# Designing a minibinder against TsaE

The target was the bacterial tRNA threonylcarbamoyladenosine biosynthesis protein TsaE: MKKENFAIITNSDEETIQLGRKLGALLAEGDVVALTGELGSGKTWFTKGIALGLNVPAETVVVSPSFSLVNVYQGKCSLFHMDVYRLGELSDFLSAGLEEYLYEDGVTVMEWADRWPEILPEWKIAIEIVILDDCLREFTFSGDHVRAGSILEEMGNSGFQFPVDGCR

The starting design was an 82-residue minibinder: SREVEVGGLHIRIKSDGVSDDELREVLEPVLLKMEEIVEEAGGEKLNVDVEVEKKERVTLARAKIEFPNGNQQELVFVLKHQ

The site centred on a target strand, Leu69 to Tyr73, which paired with the binder's fifth strand. The binder's helix lay against the target loop from Val61 to Ser68, while other binder residues reached the target helices bearing Asp92, Ser95, Ala96 and Tyr101.

All structures were computed, and every outcome was inferred from their interface scores rather than measured. Each step modified the reference, meaning the best design so far. Residues belong to the binder unless assigned to the target.

## Step 1

With p.Glu40Tyr and p.Val58Ala, the design scored below the reference. Glu40 had rested on target Val61, and Val58 on target Ser95 and Ala96. The variant could not be placed reliably, so neither replacement could be assessed structurally.

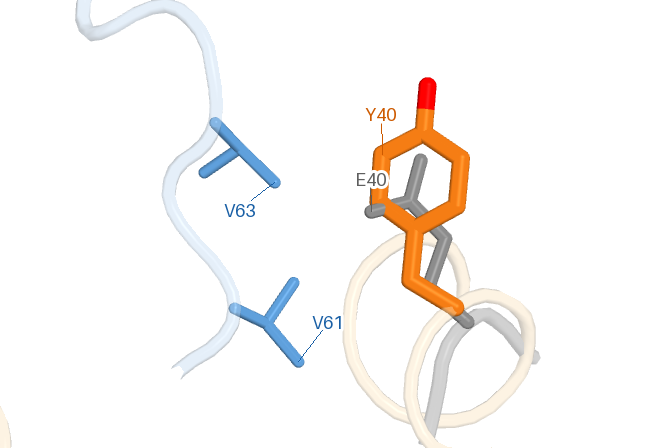
Replacement p.Glu40Tyr near target Val61 and Val63, with the old side chain gray, the new one orange and target residues blue. Dashes in these pictures mark polar contacts in a single prediction; the discussion ignores those that don't recur across predictions.

## Step 2

Together, p.Lys33Gln, p.Ile37Val and p.Val76Ile scored far above the reference and were carried forward. Lys33 had hydrogen-bonded to the backbone of target Ser64. Gln33 also bonded to the target backbone at Ser66, Phe67 and Ser68, probably because its amide can both donate and accept. Ile76 extended the strand pairing to target Leu69 and reached target Tyr101, whereas Val37 loosened the contact with target Val63.

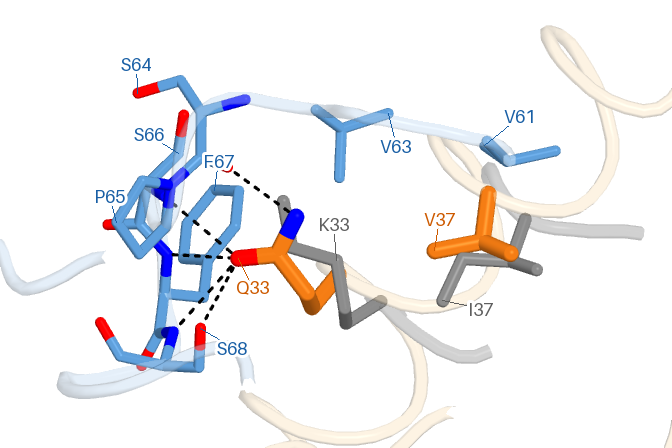
Replacements p.Lys33Gln and p.Ile37Val beside target Val61 and Val63 to Ser68.

## Step 3

The pair p.Lys55Arg and p.Gln73Met was predicted to be highly advantageous and gave the next reference. Lys55 had lacked a steady partner, but the longer arginine hydrogen-bonded to the backbone of target Ser95. Met73 gave up contacts with target Thr60 and Val61 while staying against target Tyr73, a suitable neighbour for a flexible, nonpolar chain.

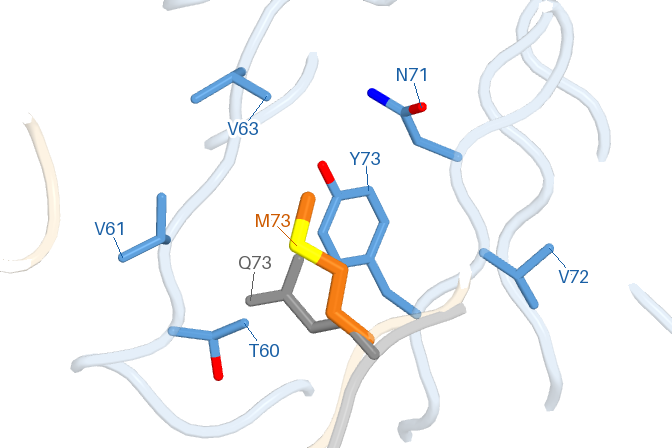
Replacement p.Gln73Met with target Thr60, Val61, Val63 and Asn71 to Tyr73.

## Step 4

A variant carrying p.Lys45Arg, p.Phe67Leu and p.Lys80Arg was expected to be a weaker binder. Position 45 remained off the interface, and Leu67 met target Thr60 instead of Val61. Arg80 kept the salt bridge to target Asp92 but lost that to target Glu89. Either change of partners could have mattered.

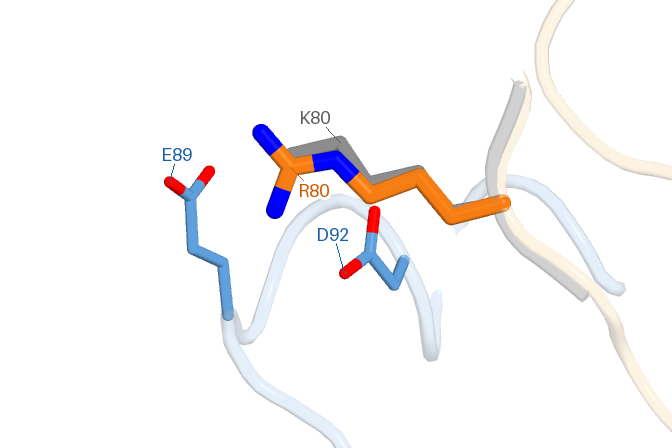
Replacement p.Lys80Arg with target Glu89 and Asp92.

## Step 5

Combining p.Val58Gln, p.Phe77Ser and p.Lys80Phe was predicted to be severely damaging. Ser77 lost the ring's packing against target Phe67 and Ser68. Phe80 lay against target Leu87, Asp92 and Ala96 but could form no salt bridges, and Gln58 traded packing for a hydrogen bond to the target Ser95 backbone.

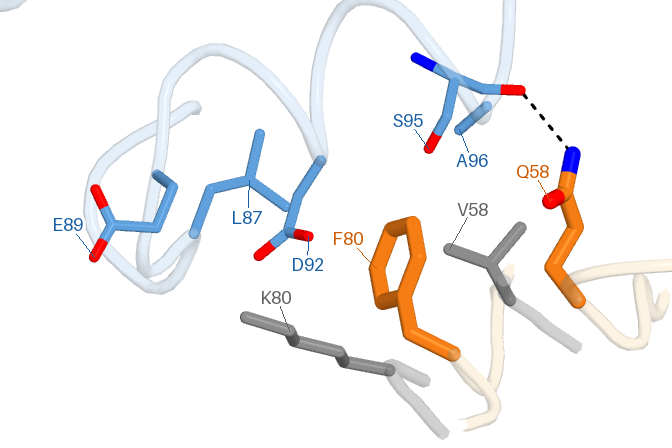
Replacements p.Lys80Phe and p.Val58Gln with target Leu87, Glu89, Asp92, Ser95 and Ala96.

## Step 6

The replacements p.Glu35Ala, p.Glu40Ala and p.Asn71Ala were predicted to be tolerated, leaving the reference in place. Position 35 had no steady partner. Ala40 only grazed target Val61 and Val63, and Ala71 no longer reached target Pro57, suggesting that those contacts contributed little.

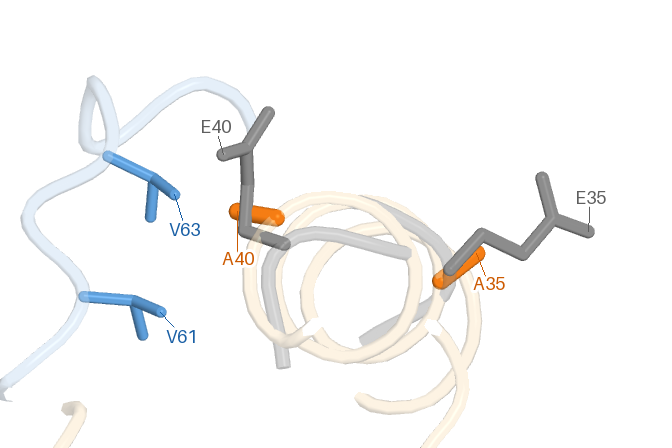
Replacements p.Glu40Ala and p.Glu35Ala, with target Val61 and Val63.

## Step 7

With p.Leu32Met and p.Asn71Gln, the design scored level with the reference and was not kept. Methionine preserved the contact with target Phe67. Gln71 added hydrogen bonds to target Glu59 and Thr60, which may merely have replaced bonds to water.

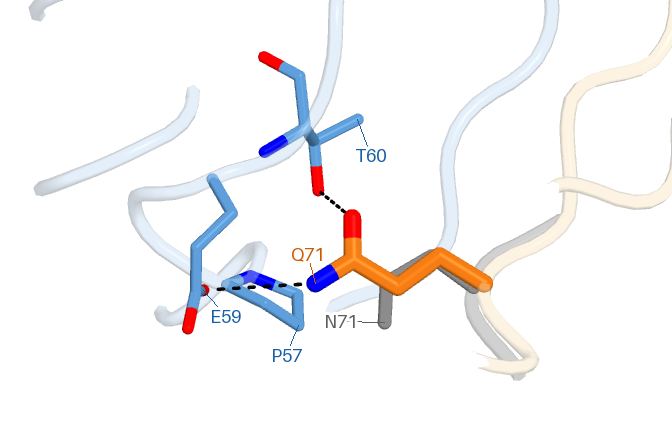
Replacement p.Asn71Gln with target Pro57, Glu59 and Thr60.

## Step 8

Introducing p.Met34Leu, p.Glu40Ala and p.Arg57Asp gave a design expected to be a stronger binder, which became the reference. Leu34 made no steady contact, while Ala40 and Asp57 largely withdrew from the target valines and Ser95, respectively. Elsewhere, Gln33 regained packing against target Pro65 and Phe67, and Glu36 also met that ring. The benefit may have been indirect, although Gln33 had recovered similarly in step 6 without a gain.

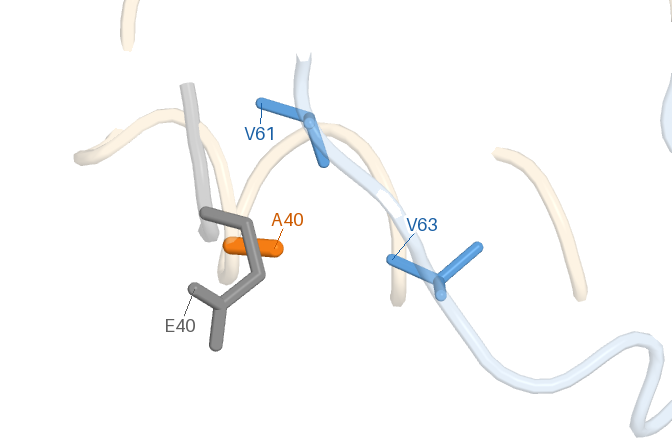
Replacement p.Glu40Ala with target Val61 and Val63.

## Step 9

The combination of p.Gln33Val and p.Phe77Ser scored far below the reference. Valine, lacking an amide, lost the entire hydrogen-bond network with the target loop. Ser77 made a backbone bond to target Ser68 but lost the aromatic packing. Both residues that had cradled target Phe67 and Ser68 were thus removed at once.

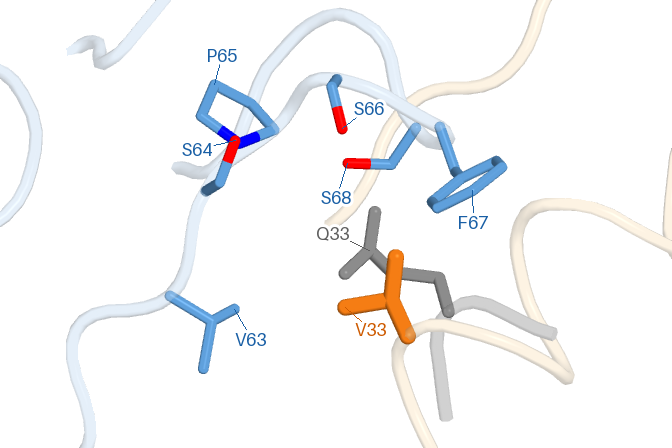
Replacement p.Gln33Val with target Val63 to Ser68.

## Step 10

Taken together, p.Glu36Asn, p.Ala40Met and p.Glu74Ala were predicted to be damaging. Ala74 still paired with target Val72 through its backbone, and Met40 gained packing on target Val61 and Val63. The shorter Asn36 lost the hydrogen bond to target Ser66 and most contact with target Phe67, a plausible cause.

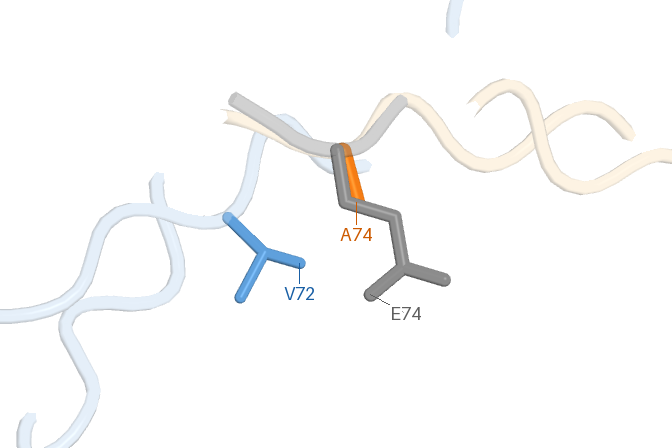
Replacement p.Glu74Ala with target Val72.

## Step 11

The set p.Leu9Ile, p.Pro29Leu and p.Asn71Ala scored about the same as the reference, which stood. Position 9 stayed off the interface, and Ala71 again released target Pro57. Leu29 packed against target Phe67, which proline had only brushed, but Gln33 lost its contact with that ring.

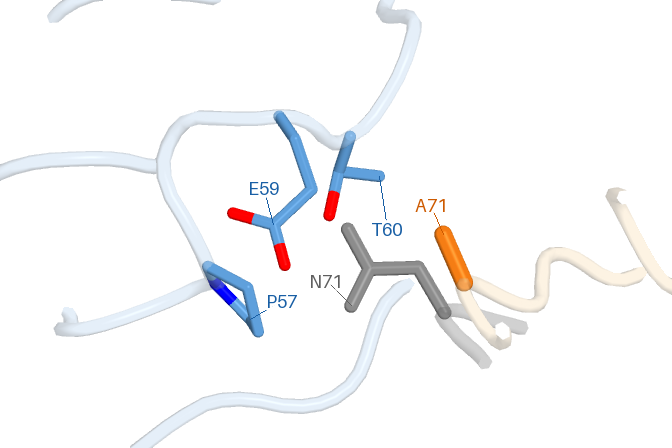
Replacement p.Asn71Ala with target Pro57, Glu59 and Thr60.

## Step 12

With p.Leu60His, p.Glu74Leu and p.Phe77His, the design was expected to be a weaker binder. Contacts at 60 and 74 were unchanged. His77 hydrogen-bonded to the target backbone at Phe67 and Ser68 but stopped packing against the former. Ile76 and Val78 also lost contacts with target Leu69, and Glu36 its bond to target Ser66, so the polar ring may have unsettled its surroundings.

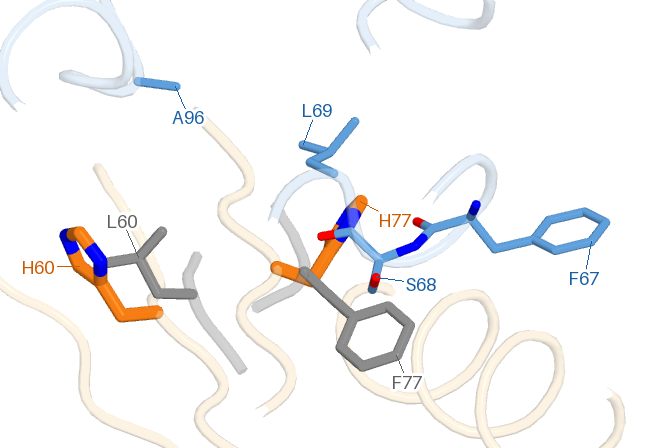
Replacements p.Phe77His and p.Leu60His with target Phe67 to Leu69 and Ala96.

## Step 13

The replacements p.Val58Tyr, p.Met73Lys and p.Ile76Trp scored far below the reference. Yet Tyr58 added target Ala96, Trp76 added target Val72 and Phe80, and Lys73 hydrogen-bonded to target Val61 and Tyr73. These contacts did not explain the decline, though crowding or a partly buried charge was possible.

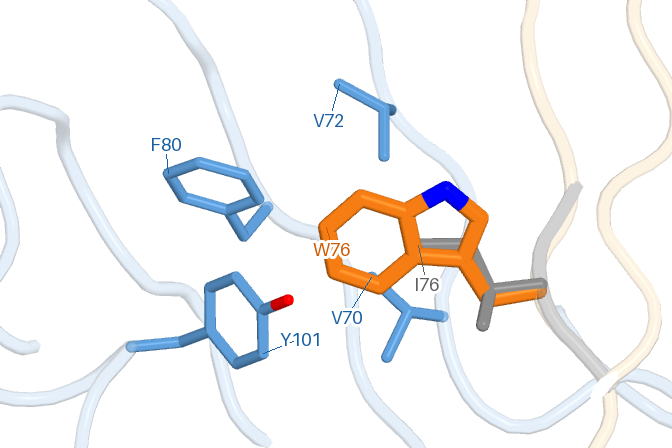
Replacement p.Ile76Trp with target Val70, Val72, Phe80 and Tyr101.

## Step 14

The pair p.Glu39Arg and p.Ile65Val was predicted to be tolerated, and the reference was retained. Neither position steadily touched the target before or after, which probably explained why even a charge reversal passed unnoticed.

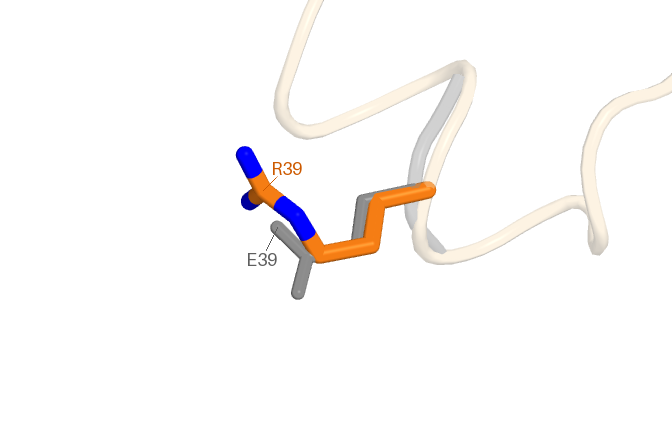
Replacement p.Glu39Arg, with no target residue close enough to be drawn.

## Step 15

A design with p.Val38Asn and p.Lys80Arg scored on a par with the reference and was set aside. Position 38 lay off the interface. Arg80 preserved the salt bridge to target Asp92, by now the lysine's only one, suggesting that either cation could serve.

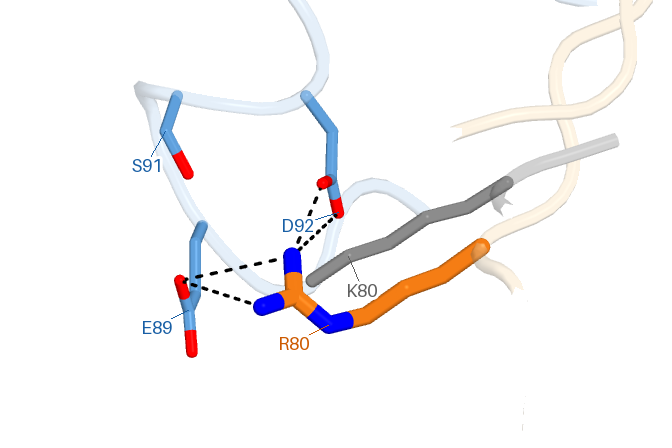
Replacement p.Lys80Arg with target Glu89, Ser91 and Asp92.

## Step 16

Pairing p.Leu75Ile with p.Phe77Tyr produced a design expected to be a much weaker binder. Ile75, branched nearer the backbone, lost firm contact with target Asn71. Tyr77 shifted from target Phe67 towards Leu69, and Gln33 also lost its packing on target Phe67.

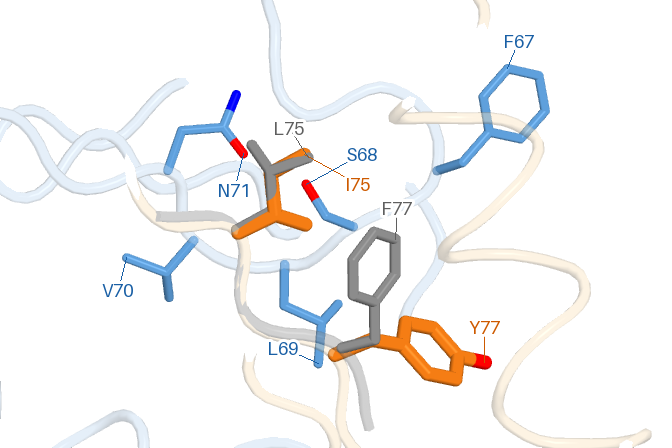
Replacements p.Phe77Tyr and p.Leu75Ile with target Phe67 to Asn71.

## Step 17

Jointly, p.Leu32Phe and p.Phe77Tyr were predicted to be strongly damaging. Both kept their target partners, but Gln33 lost packing on target Pro65 and Phe67 and its bond to the target Ser66 backbone. Added bulk may have displaced the glutamine. The recurrence of tyrosine cast suspicion on its hydroxyl, although it was never tested alone.

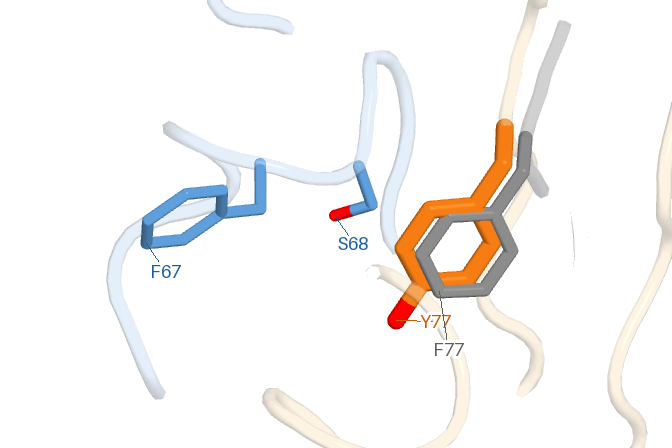
Replacement p.Phe77Tyr with target Phe67 and Ser68.

## Step 18

With p.Pro29Leu and p.Leu31Phe, the design scored above the reference and replaced it. Leu29 packed against target Phe67, this time without Gln33 losing contact. Phe31 had no steady partner, but Glu56 gained a hydrogen bond to target Ser95, while Asp57 approached the like-charged target Asp92. Because Leu29 had brought no net gain in step 11, it could not take sole credit.

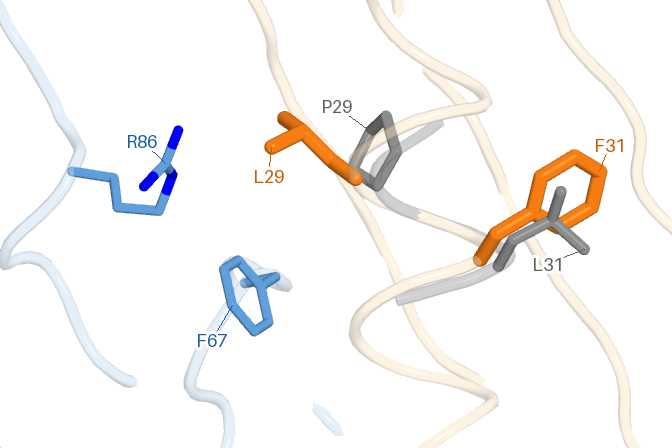
Replacements p.Pro29Leu and p.Leu31Phe with target Phe67 and Arg86.

## What the target wants from a binder

The best design combined steps 2, 3, 8 and 18, and scored far above the start with a confidently predicted interface: SREVEVGGLHIRIKSDGVSDDELREVLELVFLQLEEVVEAAGGEKLNVDVEVEKREDVTLARAKIEFPNGNQMELIFVLKHQ

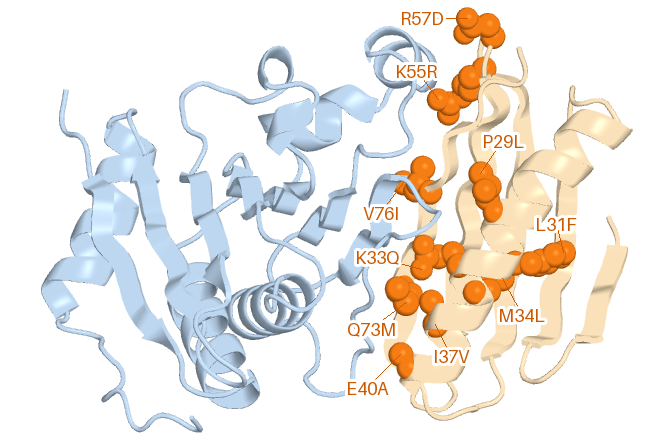
The final complex, with the target pale blue, the binder pale orange and side chains differing from the start as orange spheres.

Although replacements were never tested singly, the predictions favored a firm hold on the target's Ser64 to Ser68 loop. Gln33 supplied an amide for its backbone, Glu36 an acceptor for target Ser66, and Leu29, Leu32 and Phe77 a nonpolar surround for target Phe67.

Along the target strand, they favored backbone pairing through positions 74 and 76, with moderately sized hydrophobic side chains at Met73, Leu75, Ile76 and Val78. At the target helix, the preferred arrangement had Arg55 bonding to the backbone, a compact Val58, and a cation at 80 facing target Asp92.

The predictions argued against losing the amide at 33, shortening Glu36, or placing serine, histidine or tyrosine at 77. Large aromatics at 58 and 76 appeared only in a disfavored design, and extra hydrogen bonds from position 71 brought no predicted benefit.